The binder covers a surface of the cytochrome c oxidase copper chaperone, a eukaryotic protein, where a helix bearing both charged and nonpolar side chains is flanked by loops. All structures and binding changes described here are computed predictions rather than observations.

Target sequence: MAGKEPTSTKANGTEGPVLGKSGKRICCSCPTTKKARDLCVVNKGEDHCKDVIEAHKACLRSEGFTVK

Starting binder: SSEKEEEVKKIIKRAKKLPRREAPEFEDEEDFKAFEKDMLKILEELLRKLGLSEKEIKKYLKEMEKWFEKELKKFLKKLEKKKKN

Here is the predicted structure of the unmutated complex.
Amino acid sequence: MAGKEPTSTKANGTEGPVLGKSGKRICCSCPTTKKARDLCVVNKGEDHCKDVIEAHKACLRSEGFTVK
Amino acid sequence: SSEKEEEVKKIIKRAKKLPRREAPEFEDEEDFKAFEKDMLKILEELLRKLGLSEKEIKKYLKEMEKWFEKELKKFLKKLEKKKKN
């Protein structure tokens, strides 16, 4: 049964939603690059959209999100 | 025209794949409906560029709206389950 150990958080520190510099959640951040990514993927398939995908990721990183 | 129909099928397939990837990030019905609205606009633009008639475009958009209705119901059920203690 349990140790006393640790019901403390294993978390990232702050409990609330993760917001970017613009004050928006990741799903709603960088709408311009997001639309360009979505348009490209639907039109040509993900394999042909690496540049726009990386541009969206770069925008998300500039907002402060951790993106691989 | 057969080549055009094949391209439409690919576009529709990809358009269905994106909402399934994005849905876990939506917090409410408003997020879902905003995404649906944007996707339908993208789809309409692409179908028009392919040279489909207005009647054909309307047919595909209506079928996609029905598909989104089913996905929305699934999404709302998941939200209600999450709110339950």

The starting binder has three helices. The first two gather around target Val42, while salt bridges reach target Arg25, Lys34, Arg37 and Glu46. This design is the first lead, and each variant mutates the current lead.

## Variant 1

The R14M, D31E, L46R variant is predicted to bind far more weakly than the current lead. Binder Arg14 had hydrogen-bonded to the backbone of target Val42 and Asn43, Asp31 had paired with target Arg25, and Leu46 had rested against the target helix. No reliable pose emerges, so the cause remains open.

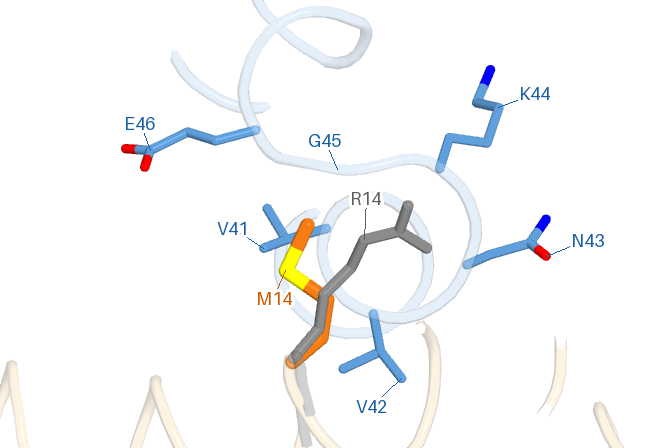
R14M overlaid on the earlier pose beside target Val41 to Glu46, with the old side chain gray, the new one orange and target residues blue. These views use one predicted model apiece and draw its polar contacts as dashes; the text counts only contacts that most of the models share.

## Variant 2

The computed effect of I11K, E22Q, E30R and K49Q is favorable, and all four are carried forward. In helix 1, Ile11 only grazed the target, whereas Lys11 reaches target Val42 and hydrogen-bonds to Asn43, a plausible source of the gain. Gln22 trades salt bridges with target Lys34 and Arg37 for a hydrogen bond to target Asp38. The other two make no lasting contact.

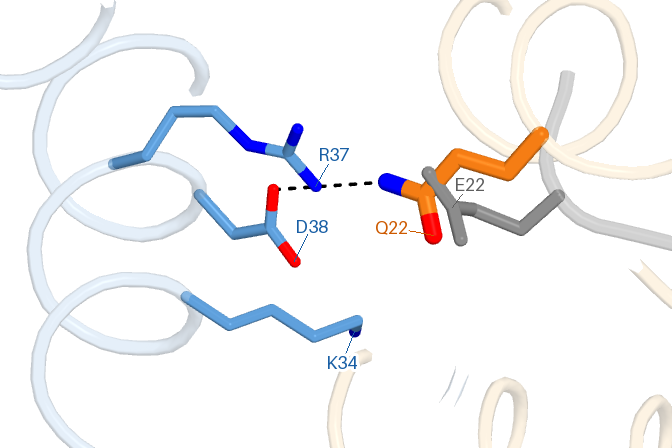
E22Q beside target Lys34, Arg37 and Asp38.

## Variant 3

R14N, E27Q and E65R are predicted to make a poorer binder. The shorter Asn14 keeps a backbone hydrogen bond to target Val42 but loses that to Asn43, as does binder Lys11. In the binder's loop, Gln27 leaves target Arg25 for Pro17 and Val18, while Arg65 makes no steady contact. No single mutation can be blamed.

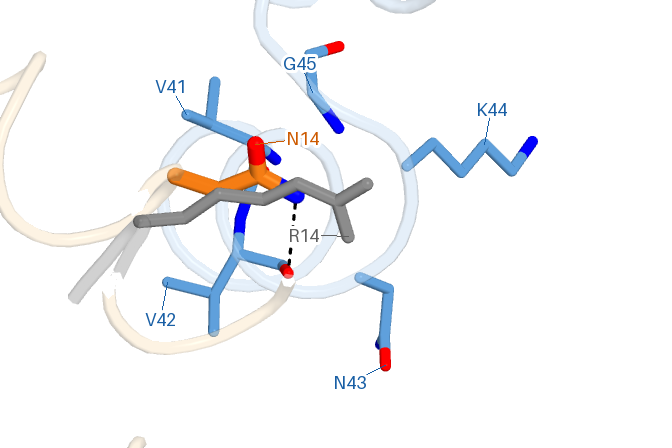
R14N beside target Val41 to Gly45.

## Variant 4

Together, K10R, R14N and P19L are a modelled gain for binding and enter the lead. Asn14 now hydrogen-bonds to the backbone of both target Val41 and Val42, suggesting that a compact amide can suit the end of this helix. Arg10 and Leu19 stay off the interface. The opposite outcomes with R14N show that accompanying mutations matter.

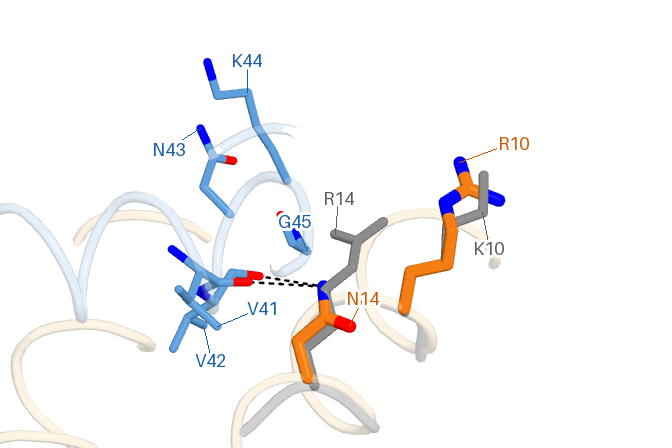
R14N and K10R, with target Val41 to Gly45.

## Variant 5

Set against the current lead, D31G, L43V and L46R give weaker predicted binding. All lie in helix 2. Gly31 cannot form the salt bridge to target Arg25, and Arg46 keeps target Asn43 but loses the nonpolar Leu39 and Val42. Either loss could matter, whereas binder position 43 remains marginal.

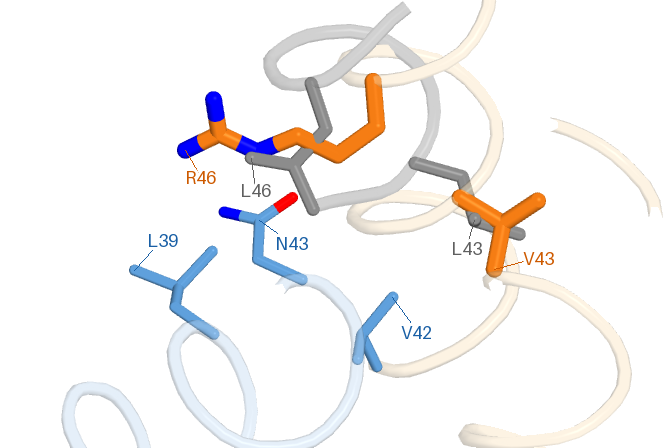
L46R and L43V, with target Leu39, Val42 and Asn43.

## Variant 6

The effect of K17V, D31W and L46V on predicted binding is strongly unfavorable. Trp31 lies against target Ile26 and Cys27, which apparently does not replace its lost charge pairing with Arg25. The smaller Val46 no longer reaches target Leu39, Val17 loses a slight touch on target Glu46, and binder Lys11 and Asn14 each lose a hydrogen bond.

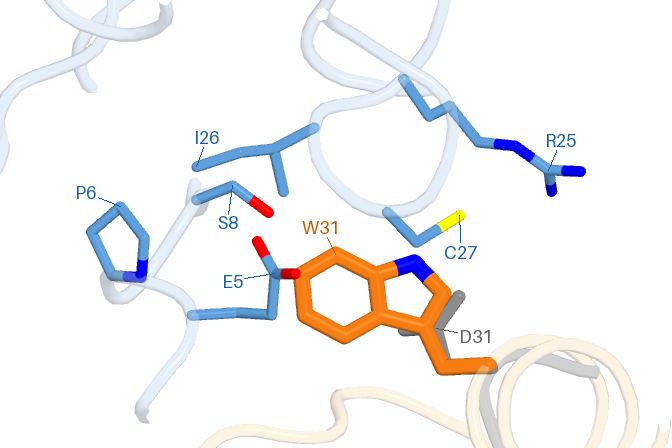
D31W near target Arg25, Ile26 and Cys27, with the old binder overlaid on the new pose.

## Variant 7

E25Y, E45A and K73P leave predicted binding about the same. Tyr25 rests on target Ile26, just as the glutamate did, and the other two positions have no steady partner. A larger side chain here brings no new interaction.

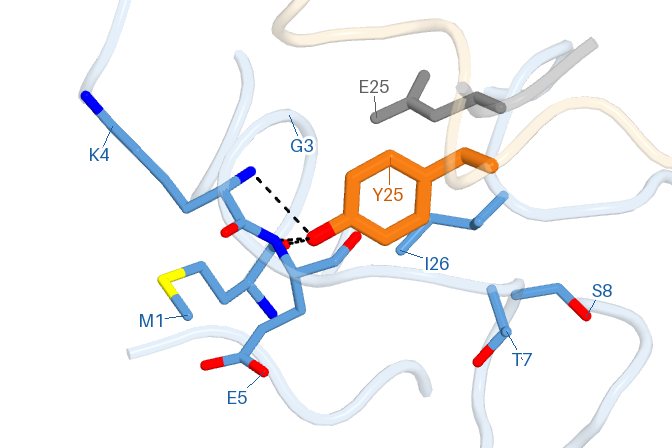
E25Y with target Ile26 and residues of the target's N-terminus.

## Variant 8

A15S, E45F and L46F are roughly binding-neutral in the model. Phe46 preserves leucine's contacts with target Leu39, Val42 and Asn43, so this patch seems to accept another large hydrophobic residue. Ser15 touches target Val42 less than alanine did, and Phe45 stays clear.

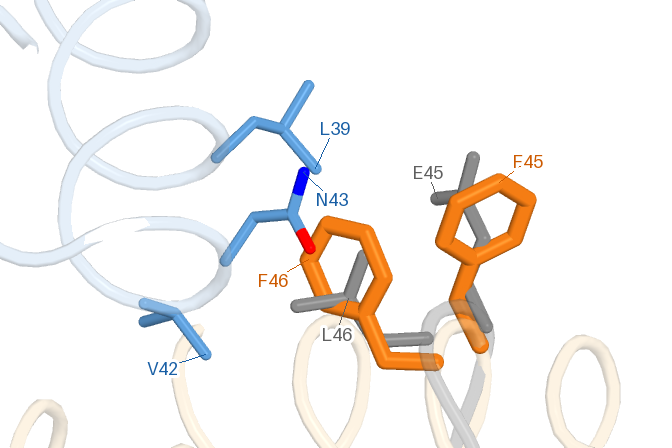
L46F and E45F, with target Leu39, Val42 and Asn43.

## Variant 9

The R21Y, F26Y, E45D variant is expected to bind more weakly than the current lead. Uncharged Tyr21 abandons the salt bridge to target Glu46, the likeliest cause. Tyr26 retains phenylalanine's contact with target Cys27, and position 45 still has none.

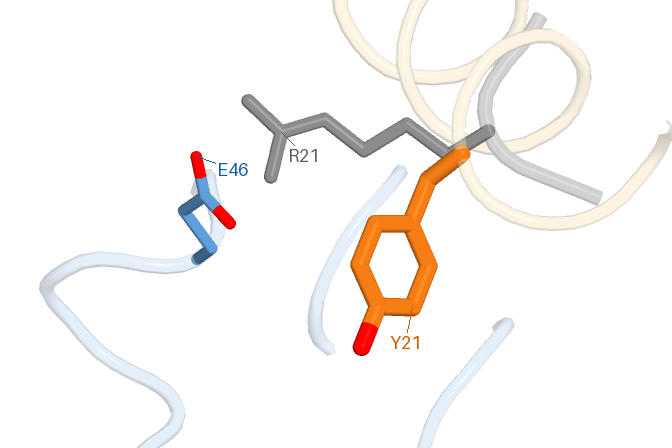
R21Y beside target Glu46.

## Variant 10

The predicted effect of E25Y, E27Q and A34I is favorable, and this variant becomes the lead. Tyr25 now extends beyond target Ile26 to Val67 and hydrogen-bonds to the Lys68 backbone. Gln27 exchanges target Arg25 for Pro17 and Val18, bonding to the latter's backbone. Ile34 reaches target Cys27 and Cys28, which alanine did not. Since E25Y and E27Q appeared earlier without a gain, Ile34 or the combination may be responsible.

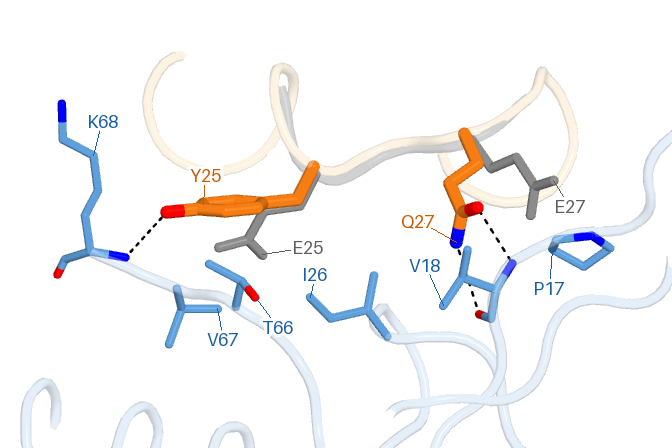
E25Y and E27Q with target Pro17, Val18, Ile26, Val67 and Lys68, the old binder overlaid on the new pose.

## Variant 11

N14K, Q22K and I34M are predicted to make a much poorer binder. Lys14 forfeits the backbone hydrogen bonds to target Val41 and Val42. Lys22 replaces a hydrogen bond to target Arg37 with a probably repulsive like charge, and Met34 keeps target Cys28 but loses Cys27.

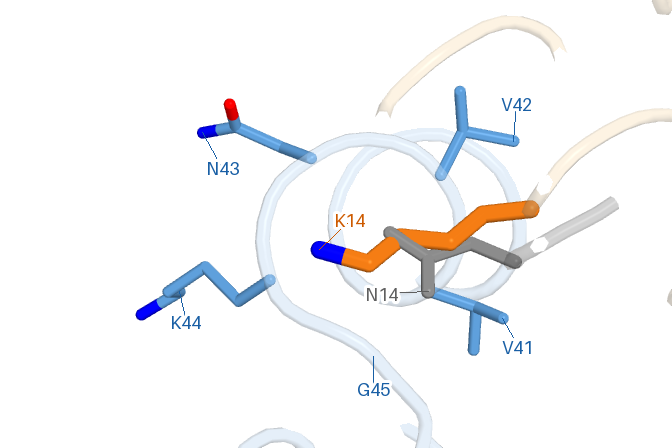
N14K beside target Val41 to Gly45.

## Variant 12

K9E, I12M, R30E and K83R are about neutral for computed binding. Glu30 turns a like-charge encounter with target Arg25 into a salt bridge, while the others lie off the interface. Binder Asp28 and Asp31 already pair with that arginine, so another acid may add little.

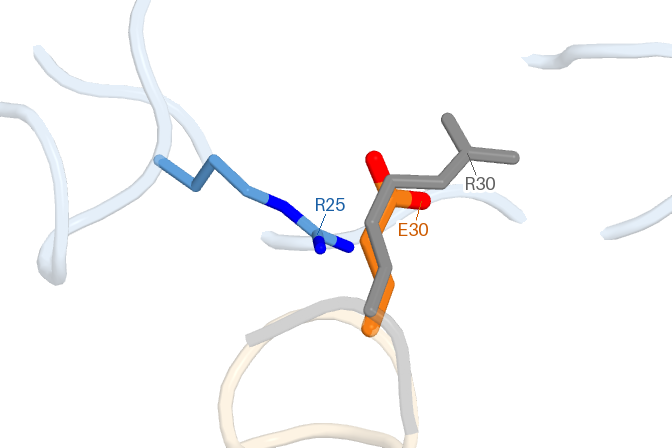
R30E beside target Arg25.

## Variant 13

The E7A, R30E, K70R variant is modelled as roughly equivalent to the current lead. Ala7 loses only a faint contact with target Asn43, and Arg70 has no partner. Glu30 again pairs with target Arg25 without benefit, supporting the view that this charge is already satisfied.

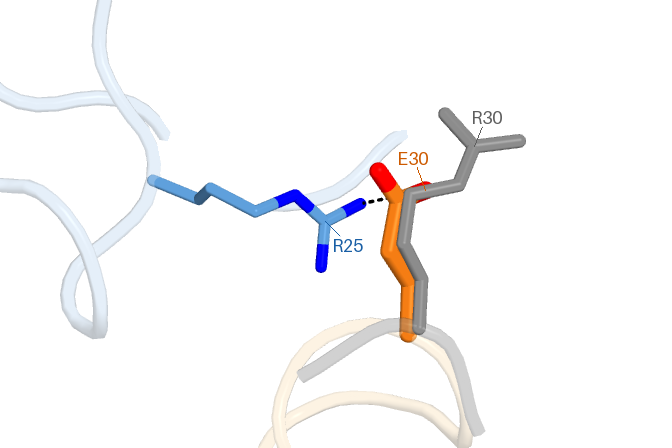
R30E with target Arg25.

## Variant 14

A15L, R21K and Q22F have essentially no effect on predicted binding. Lys21 preserves the salt bridge to target Glu46, suggesting that either positive side chain serves. Phe22 leaves target Arg37 for the nonpolar Ile26 and Leu60, and Leu15 gains contact with target Val42 as binder Met39 loses it. These exchanges may cancel.

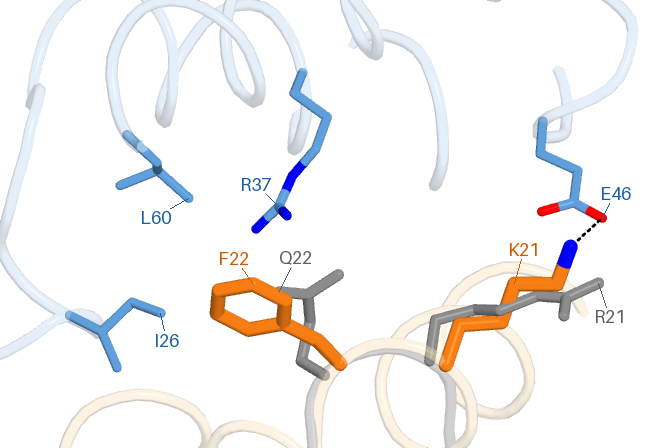
Q22F and R21K, with target Ile26, Arg37, Glu46 and Leu60.

## Variant 15

K11R, Y25F and L46K are expected to leave the binder poorer. Lacking the hydroxyl, Phe25 loses the bond to target Lys68, along with the Val67 contact, and only brushes Ile26. Arg11 drops its hydrogen bond to target Asn43. Lys46 gains one there but no longer covers target Val42.

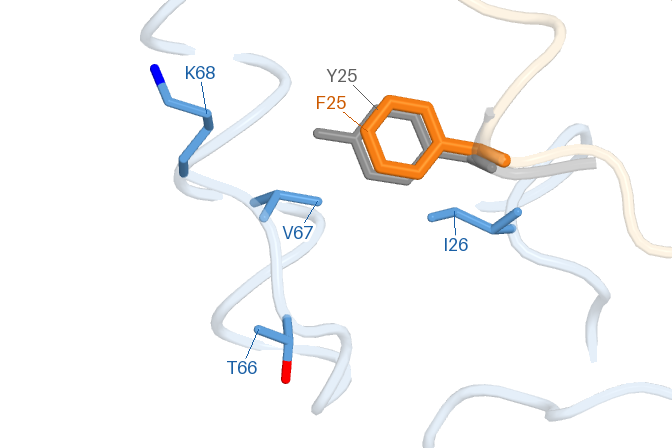
Y25F with target Ile26, Thr66, Val67 and Lys68.

## Variant 16

A15D, Q27H and D31G are a large predicted loss for binding. The model finds no dependable pose, so explanations are tentative. Asp15 would put a charge near the nonpolar target Val42, His27 replaces the amide that bonded to target Val18, and Gly31 removes a partner of target Arg25.

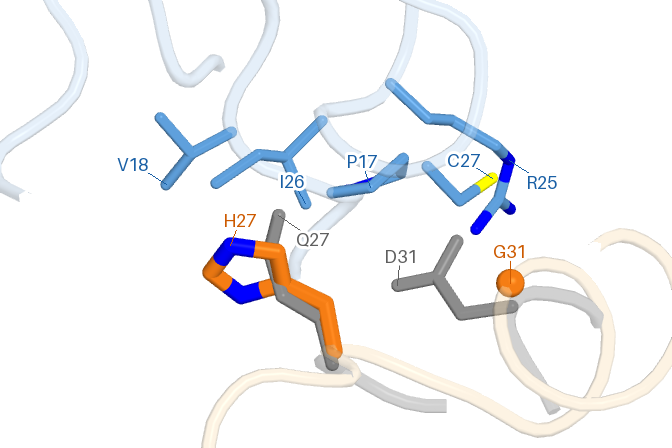
Q27H and D31G overlaid on the earlier pose, with target Pro17, Val18, Arg25 and Cys27.

## Variant 17

The Q27T, R30Q, D38I, L46A variant is far weaker than the current lead in predicted binding. Thr27 appears too short to reach target Pro17 and Val18, and Ala46 scarcely meets target Val42 and Asn43. Ile38 loses the salt bridge to target Lys34. A new hydrogen bond from Gln30 to target Arg25 evidently cannot compensate.

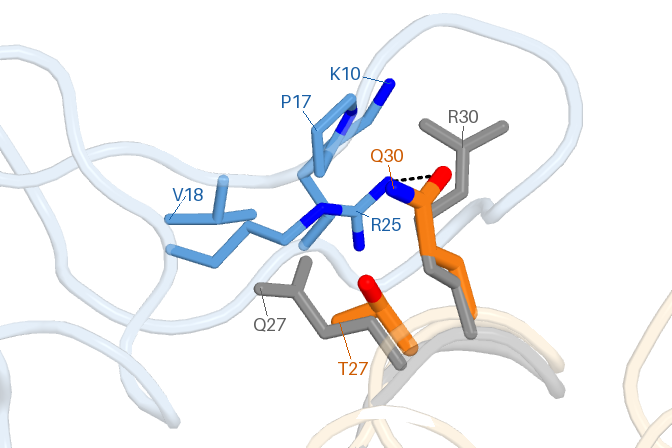
Q27T and R30Q, with target Pro17, Val18 and Arg25.

## Variant 18

The computed effect of N14S, L18Y and L43M is strongly unfavorable. Ser14 loses both backbone hydrogen bonds, while Met43 remains peripheral. Tyr18 adds hydrogen bonds to target Arg37 and Asp38, but the pose shifts, perhaps to accommodate its bulk. Binder Lys17 loses target Glu46, Gln22 loses its bond to target Arg37, and the Asp38 residues of the two chains approach each other.

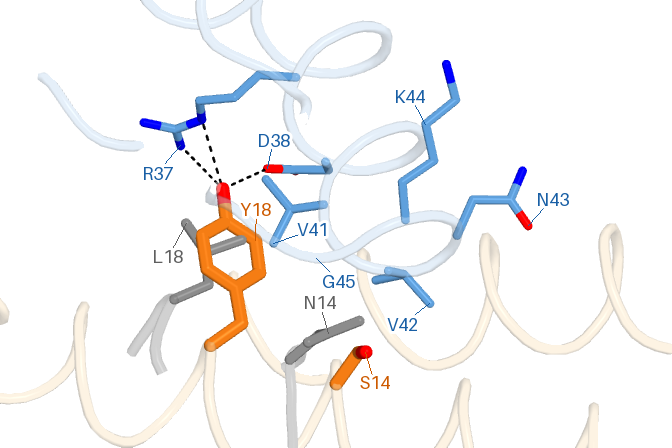
L18Y and N14S, with target Arg37, Asp38, Val41 and Val42.

## Variant 19

Q27K, D38E, I42D and L46Q are predicted to give a poorer binder. Asp42 replaces isoleucine's packing on the target helix with a negative charge near target Asp38, and Gln46 makes only slight contact with target Val42 and Asn43. These changes probably matter most, since Glu38 keeps its salt bridge to target Lys34 and Lys27 finds another backbone partner, target Gly16.

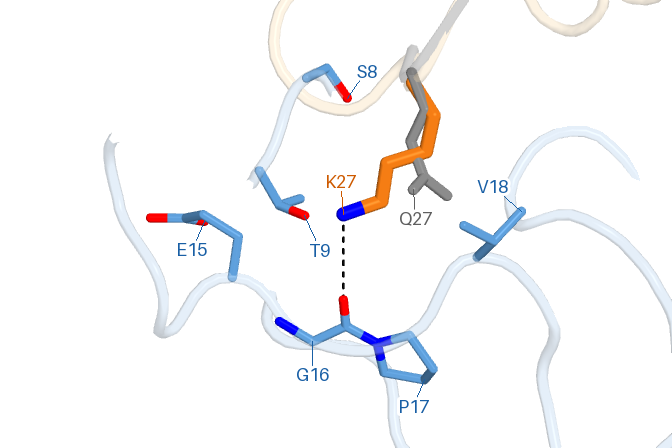
Q27K with target Gly16, Pro17 and Val18, the old binder overlaid on the new pose.

## What the target asks of a binder

The best design is variant 10, which carries K10R, I11K, R14N, P19L, E22Q, E25Y, E27Q, E30R, A34I and K49Q. It is predicted to bind far better than the start, with a confidently modelled interface.

Final binder: SSEKEEEVKRKIKNAKKLLRRQAPYFQDERDFKIFEKDMLKILEELLRQLGLSEKEIKKYLKEMEKWFEKELKKFLKKLEKKKKN

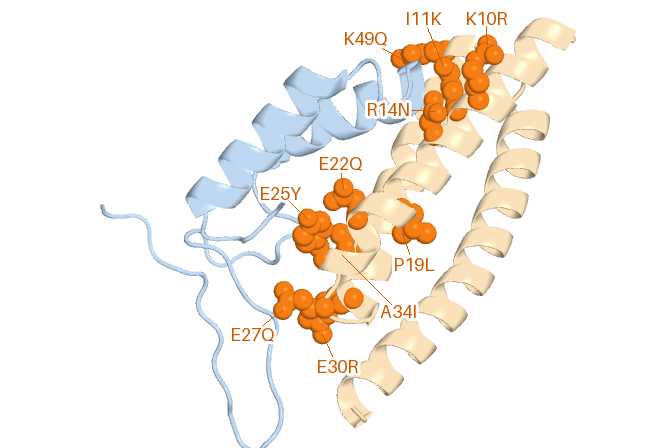
The final complex, with the target pale blue, the binder pale orange and side chains that differ from the start as orange spheres.

Because mutations came in groups, the preferences at individual positions are inferences. The predictions favor nonpolar cover for the target helix around Val42, supplied by binder Leu18, Met39, Ile42 and a large hydrophobic residue at 46. At the end of that helix they favor hydrogen bonding from binder Lys11 and Asn14. On the target's loops, binder Tyr25 and Gln27 reach backbone groups, and Ile34 covers Cys27 and Cys28.

Around this core, the predictions favor complementary charges: arginine or lysine at binder position 21 for target Glu46, aspartate at 31 for target Arg25, and an acid at 38 for target Lys34. A further acid at 30 adds no apparent benefit. They disfavor small or polar residues at 46, negative charge at 15 or 42, positive charge at 22, extra bulk at 18, and the loss of hydrogen-bonding groups at 14 and 25.